# A helical minibinder against an XRE-family regulator

Our starting design was a 90-residue minibinder that rested mainly by its second and third helices against its target, a DNA-binding transcriptional regulator with an XRE-family HTH domain from Flavobacterium.

Target sequence: MAVNINNNIKNIRELKNYTQEYVADRLGMTQAGYSKIEKGISKVSLKKLEEIAAVLEVSIQNIIQFESEQYFEKRTKENVSTKSIDYSICQLLKDKIMLLEKLQHKMDLELKTYRDRFGML

Starting binder: SSEKEKEKESKKLEKEIEEGLKEFKKFKKKSKKKKPGEGKQYDALEAFLMIAFRLEIYEKASKIGNTKLQKRVLKIAKDIAAEQEKILAQ

Folding the sequences together gives this model.
């Protein structure tokens, strides 16, 4: 599961019916510069993400964990009584790293086994 | 050609990796100057973003079949995660 922060920003803006020009103006930047952020061409710093979240009227966690209309509906119902989540967003990425390391190790072993059984290729 | 496009993408990803390493080194220097626990949540979120962008590079390297870049950037992501864990333990 990849975290696509830049695309999540775009999806949230579209769901709120804001234009790129409106958001760019609120951020004090050109529309072209903002568009590069949404396309993933420009890297987003934490400070810039905070500014974007404020303009979009969402939390940074909302942007990081965005999943569509179902996510917004669920977060609204949980907003008052279940603000703490069972799992840290930091733990999600640590689990992803561990998964990728296990997959790389498995692939390395499979390649070694293939070479050992079928020759030096 | 597809091979030329993959080589061009590999060079782009290598540049992004080098830029990310500079960013991580600056992050560690700033973290060392802070009192224990100072800016803990903000620094943890900053490390989160650095990890997320490394994993994005990992996926791009995977798509072009560059295993060397995949391993390199995953190692960097693991190092950032270890630093983040130290911050959260404060």
């Amino acid at each position: 599961m990849a975290v696509n922060i830049n695309n999540n920003i775009k999806n949230i803006r579209e769901l709120k019916n804001y234009t790129q020009e409106y958001v760019a103006d609120r951020l004090g930047m050109t529309q072209a510069g903002y568009s590069k952020i949404e396309k993933g061409i420009s890297k987003v710093s934490l400070k810039k993400l905070e500014e974007i979240a404020a303009v979009l009227e969402v939390s940074i966690q909302n942007i990081i964990q965005f999943e569509s209309e179902q996510y917004f509906e669920k977060r609204t119902k949980e907003n008052v009584s279940t603000k703490s989540i069972d799992y840290s967003i930091c733990q999600l990425l640590k689990d992803k790293i561990m998964l990728l390391e296990k997959l790389q190790h498995k692939m390395d072993l499979e390649l070694k086994t293939y070479r050992d059984r079928f020759g030096m290729l | 050609s597809s091979e030329k496009e993959k080589e061009k993408e590999s060079k782009k990803l290598e540049k992004e990796i080098e830029e990310g390493l500079k960013e991580f080194k600056k992050f560690k220097k700033k973290s060392k100057k802070k009192k224990p626990g100072e800016g803990k949540q903000y620094d943890a979120l900053e490390a989160f973003l650095m990890i997320a962008f490394r994993l994005e590079i990992y996926e791009k390297a995977s798509k072009i079949g560059n295993t060397k870049l995949q391993k390199r950037v995953l190692k960097i992501a693991k190092d950032i995660a270890a630093e983040q864990e130290k911050i959260l333990a404060q």

On binder helix 2, Tyr42, Leu45 and Leu49 gathered around target Leu46, while Phe48, Ile51, Leu55 and Tyr58 followed the target helix carrying Leu93, Ile97 and Leu100. Binder helix 3 lay along that same helix, adding nonpolar contacts and salt bridges.

Every structure and binding change here was computed by a model, and none was measured.

## 1. E23R/I51E

We begin with binder Glu23, which formed a salt bridge with target Lys43, and Ile51, which lay against target Leu93 and Ile97. Replacing both was predicted to weaken binding. The variant could not be placed reliably, perhaps because a carboxylate suited that nonpolar patch poorly and arginine repelled the lysine.

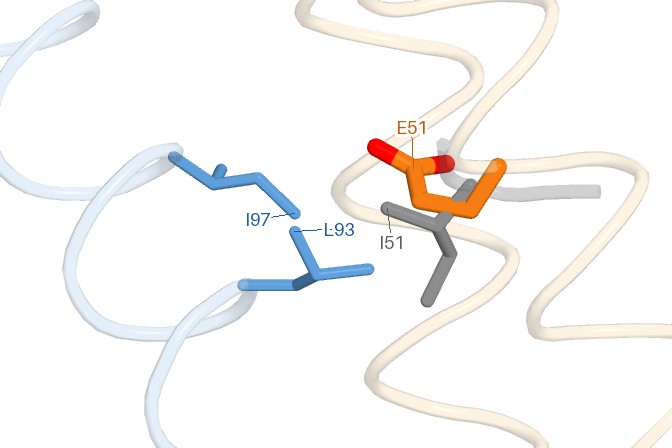
I51E overlaid on the earlier pose, with the old side chain gray, the new one orange, and target Leu93 and Ile97 blue. The close-ups each come from a single predicted structure, whose polar contacts are dashed; the text counts only contacts that most of the models share.

## 2. E23D/F48I/L49V/Y58F

Besides Glu23, this variant changed binder Phe48, which touched target Ile64, Ile89, Cys90 and Leu93; Leu49, beside target Leu46 and Leu49; and Tyr58, hydrogen-bonded to target Gln104. The combination was expected to hurt. No dependable pose emerged, but each side chain shrank, which may have loosened the fit.

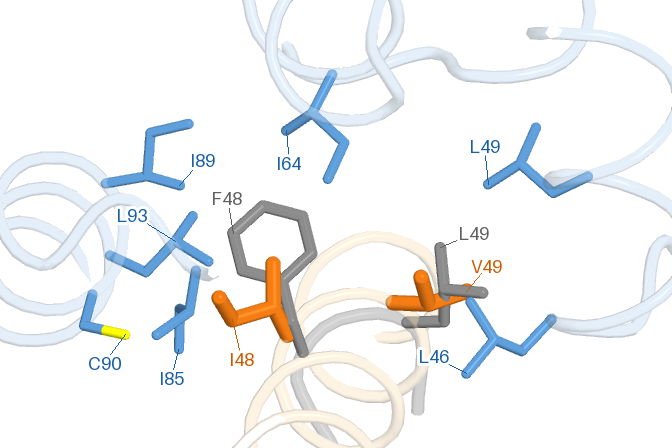
F48I/L49V near target Leu46, Leu49, Ile64, Ile89 and Leu93.

## 3. I51Y/E85Q

Binder Ile51 sat on target Leu93 and Ile97, while Glu85 only grazed target Lys94. These substitutions were predicted to impair binding. The pose was uncertain, though tyrosine may have been too bulky for the space.

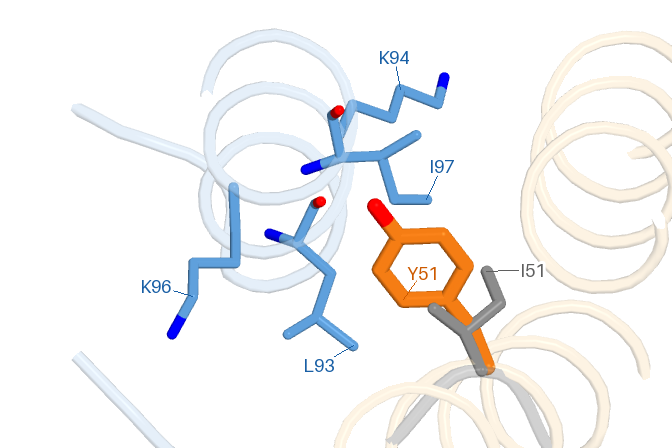
I51Y overlaid on the earlier pose, with target Leu93, Lys94, Lys96 and Ile97.

## 4. K71T/K78L

Now to helix 3, where binder Lys71 and Lys78 paired with target Asp108 and Glu101, respectively. Exchanging them was expected to hurt. The model found no trustworthy placement, plausibly because neither neutral replacement could supply a salt bridge.

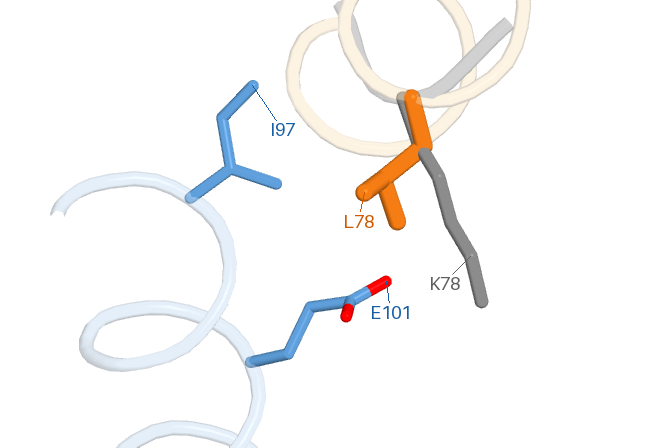
K78L superimposed on the earlier pose, beside target Ile97 and Glu101.

## 5. L55E/Q84E

Binder Leu55 leaned on target Lys96 and Ile97, and Gln84 on target Cys90. Putting glutamate at both was predicted to weaken binding. The new contacts were unresolved; partly burying a charge beside that isoleucine was one possible cost.

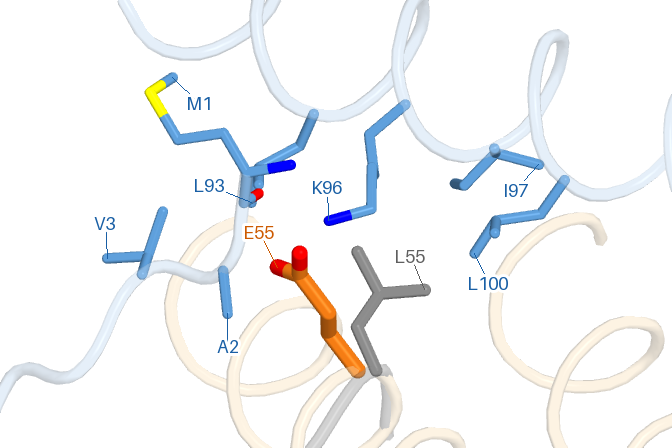
L55E overlaid on the earlier pose, near target Leu93, Lys96, Ile97 and Leu100.

## 6. F48N/I51T

Binder Phe48 and Ile51 both met target Leu93, in the middle of a nonpolar surface. The paired substitution was predicted to impair binding. No reliable complex resulted, and the smaller, polar side chains probably covered that surface less well.

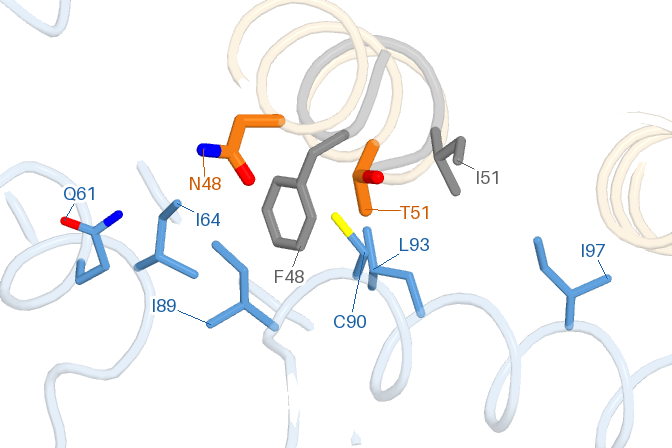
F48N/I51T laid onto the earlier pose, with target Ile64, Ile89, Leu93 and Ile97.

## 7. A44R/L74A/Q84R/L88A

Binder Leu74 nestled among target Ile97, Leu100 and Glu101. Binder Gln84 touched target Cys90, which the binder's Ala44 and Leu88 only brushed. Changing all four was expected to hurt. The placement was doubtful, and either lost leucine contacts or crowding by arginines could have contributed.

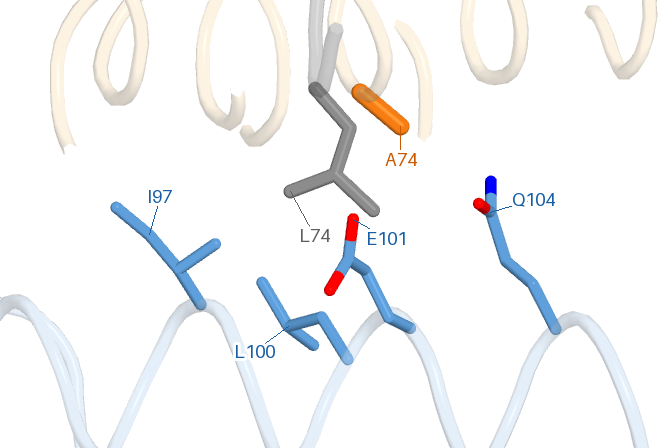
L74A overlaid on the earlier pose, among target Ile97, Leu100, Glu101 and Gln104.

## 8. Y42V/L74Q

Here the same Leu74 changed along with binder Tyr42, which lay over target Leu46 and Glu50. The pair was predicted to weaken binding. With no secure pose, we can only suspect that glutamine was too polar for target Ile97 and Leu100.

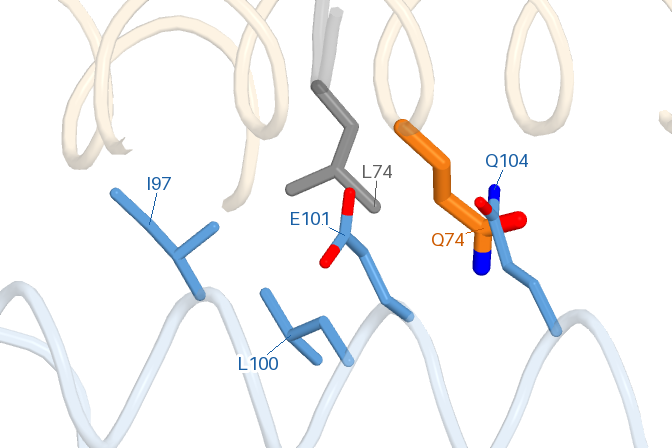
L74Q superimposed on the earlier pose, facing target Ile97, Leu100 and Glu101.

## 9. Q70M/L88E

What about the margins? Binder Gln70 scarcely reached target Gln104, and Leu88 skimmed target Cys90 and Lys94. Their replacement was expected to hurt. The pose was unsettled, and such light contacts did not explain the result.

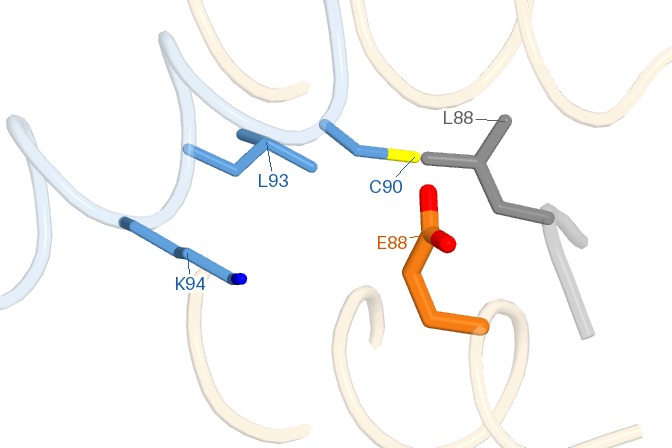
L88E beside target Cys90, Leu93 and Lys94.

## 10. E56A/Y58K

Binder Glu56 grazed target Asn4, while Tyr58 covered target Leu100 and hydrogen-bonded to Gln104. This variant was predicted to impair binding, so the starting design remained the best so far. No firm pose emerged; lysine may have been a poor substitute for the ring's broad surface.

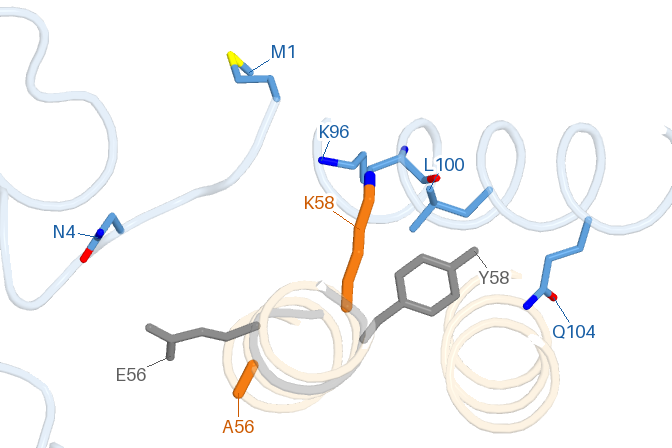
Y58K/E56A overlaid on the earlier pose, with target Asn4, Leu100 and Gln104.

## 11. Y42Q/F53Y

Binder Tyr42 rested on target Leu46 and Glu50, and Phe53 on target Lys43 and Val44. These substitutions were predicted to strengthen binding, and both were carried forward.

Gln42 hydrogen-bonded to target Glu50. Tyr53 stayed against target Lys43 and hydrogen-bonded to Asn6 and the Val44 backbone, although binder Tyr58 lost its hydrogen bond. Satisfying the target's polar groups probably helped, but neither substitution was tested alone.

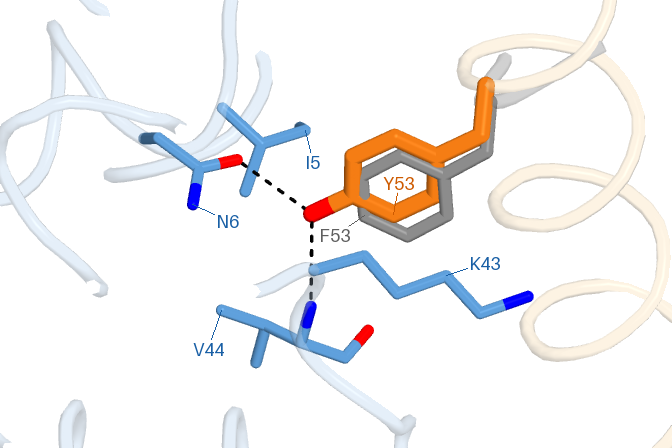
F53Y with target Ile5, Asn6, Lys43 and Val44.

## 12. E46N/L55F

In the new best design so far, binder Glu46 just reached target Leu46, and Leu55 touched target Met1 and Lys96. Changing them was expected to hurt.

Yet Asn46 settled against target Leu46, and Phe55 spread across target Leu93, Lys96, Ile97 and Leu100. Binder Ala77 lost target Ile97, so the ring may have displaced a neighbour, though the contacts gave no clear explanation.

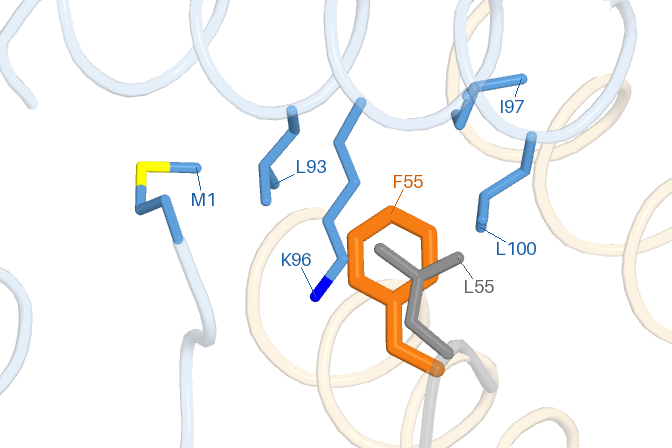
L55F among target Met1, Leu93, Lys96, Ile97 and Leu100.

## 13. I51L/Y53E

Binder Ile51 contacted target Leu93, while Tyr53 linked target Asn6 with the Val44 backbone. This pair was predicted to weaken binding greatly. The variant had no dependable placement. Glutamate probably could not reproduce the ring's reach, and leucine's different branching may also have mattered.

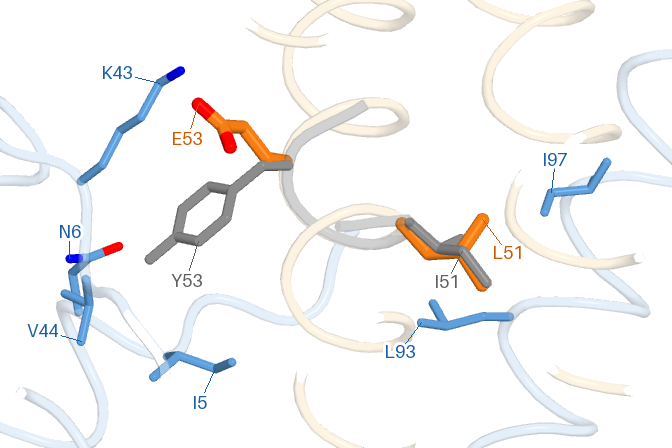
Y53E/I51L with target Asn6, Lys43, Val44 and Leu93.

## 14. A52N/K60R

Binder Ala52 lightly touched target Leu93, and Lys60 had no consistent partner. The substitutions were expected to help, and this became the best design so far.

The pose shifted, with Asn52 meeting target Ala2 and Val3 and hydrogen-bonding to the latter's backbone. Arg60 sat near the like charge of target Lys43, so asparagine seemed the likelier contributor, although the two were never separated.

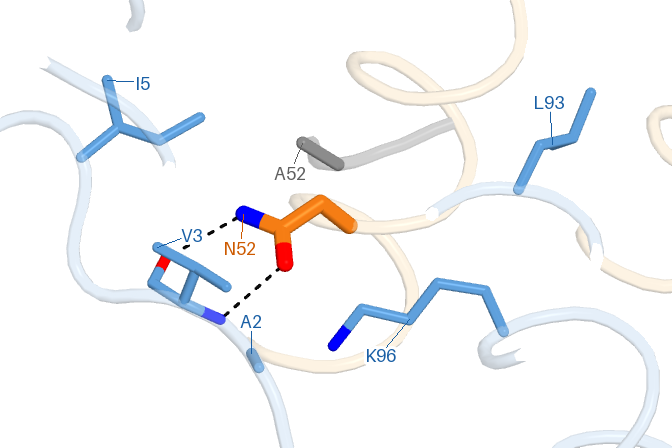
A52N near target Ala2, Val3, Ile5 and Leu93.

## 15. Q42K/E59W/Q70I/A77I

Binder Gln42 hydrogen-bonded to target Glu50, and Glu59 to the backbone of target Ala2. Binder Gln70 grazed target Met107, while Ala77 met target Leu100. Together, the changes were predicted to impair binding severely.

In a shifted pose, Lys42 formed a salt bridge with target Glu50 and both isoleucines found nonpolar partners, but Trp59 only brushed target Met1. The lost backbone bond or the added bulk may have outweighed those gains.

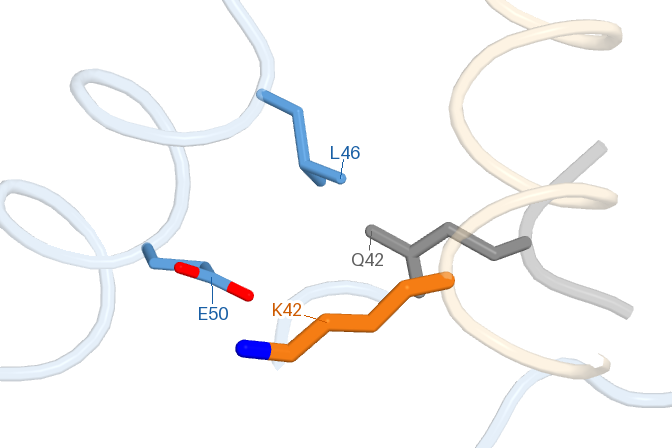
Q42K beside target Leu46 and Glu50.

## 16. Q42R/E56N/R60E/T67Q

Binder Gln42 contacted target Leu46 and Glu50. Binder Glu56 paired with target Lys43, with Arg60 close by, and Thr67 skimmed target Met107. This set was predicted to improve binding, and all four were kept.

The pose moved again. Arg42 formed a salt bridge with target Glu50 while still touching Leu46, and Asn56 hydrogen-bonded to target Asn4, Asn6 and the Gly40 backbone. Glu60 and Gln67 made little contact, while binder Glu23 regained target Lys43. The new bonds and relief of charge repulsion may have worked together.

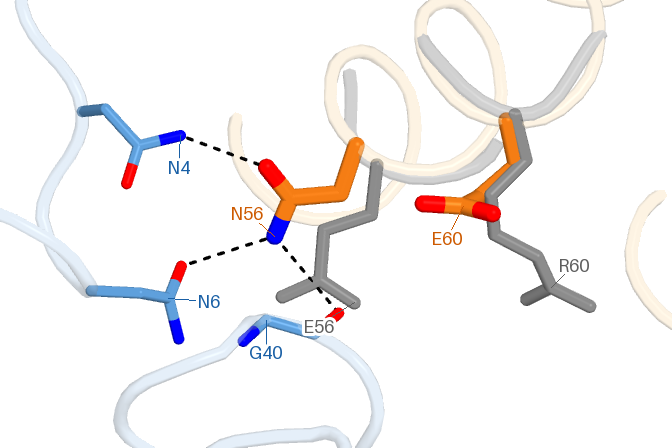
E56N/R60E with target Asn4, Asn6 and Gly40, the old binder overlaid on the new pose.

## 17. R42I/Q84Y

Binder Arg42 engaged target Leu46 and Glu50, and Gln84 lay against target Cys90. Replacing them was expected to hurt considerably. In an altered pose, Ile42 hardly reached target Leu46, while Tyr84 met target Leu93 and binder Phe48 left target Ile64 and Ile89. Both the missing salt bridge and this rearrangement were plausible causes.

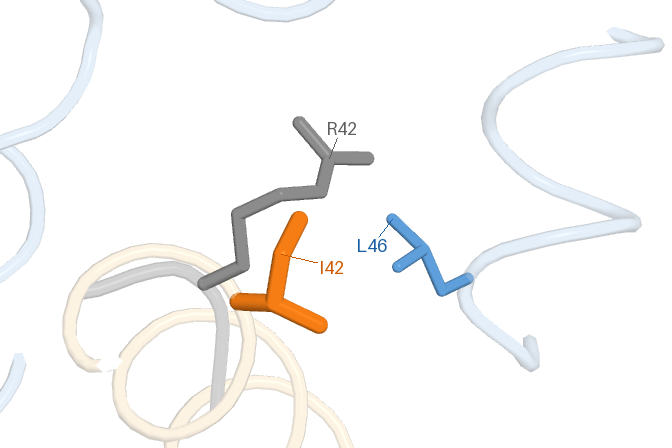
R42I beside target Leu46, the old binder overlaid on the new pose.

## 18. F48E/L49R/E59G/A77M

Binder Phe48 sat among target Ile5, Ile64, Ile89 and Leu93, and binder Leu49 against target Ser45, Leu46 and Leu49. Binder Glu59 lacked a regular partner, and Ala77 touched target Ile97. The variant was predicted to weaken binding sharply. It could not be positioned reliably, probably because two charges were introduced against largely nonpolar surfaces.

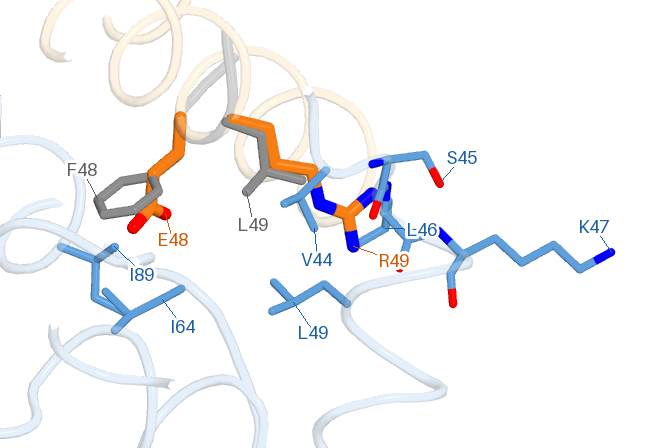
F48E/L49R overlaid on the earlier pose, with target Leu46, Leu49, Ile64 and Ile89.

## The final design

The best design overall was variant 16, carrying Y42R/A52N/F53Y/E56N/K60E/T67Q relative to the start. Together these were predicted to strengthen binding greatly, and the interface was modelled with confidence.

Final binder: SSEKEKEKESKKLEKEIEEGLKEFKKFKKKSKKKKPGEGKQRDALEAFLMINYRLNIYEEASKIGNQKLQKRVLKIAKDIAAEQEKILAQ

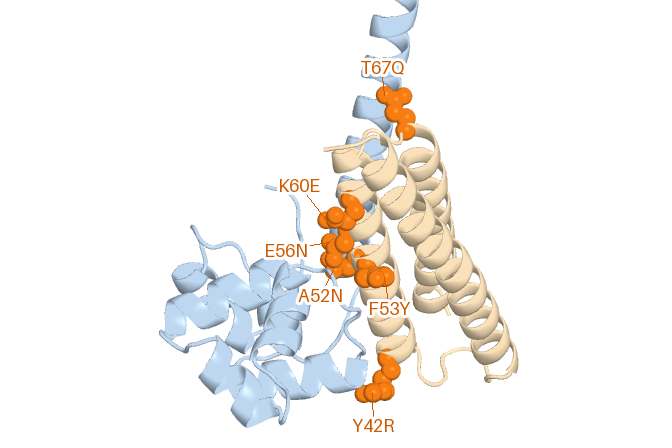
The final complex, with the target pale blue, the binder pale orange and the side chains changed from the start as orange spheres.

## What this target wants from a binder

First, the predictions favored keeping the binder's nonpolar centre: Leu45 and Leu49 against target Leu46, Phe48 among target Ile5, Ile64, Ile89 and Leu93, and Ile51, Leu55, Tyr58 and Leu74 along target Leu93, Ile97 and Leu100.

Second, they favored neutral hydrogen-bonding side chains beside that centre. In the final complex, binder Asn52 bonded to target Asn6 and the Ile5 backbone, Tyr53 to the backbone of target Ile41, and Asn56 to target Asn4, Asn6 and the Gly40 backbone.

Third, they favored complementary charges around the edge, with binder Glu23, Arg42, Lys71, Lys78 and Glu85 facing target Lys43, Glu50, Asp108, Glu101 and Lys94, respectively. Binder position 42 seemed to suit a long polar side chain, although a salt bridge there did not rescue the variant containing lysine.

Because substitutions always came in groups, each positional lesson remains an inference. With that caution, the predictions argued against putting charges or smaller side chains in the nonpolar centre, removing the edge salt bridges, or adding bulk simply to gain contacts.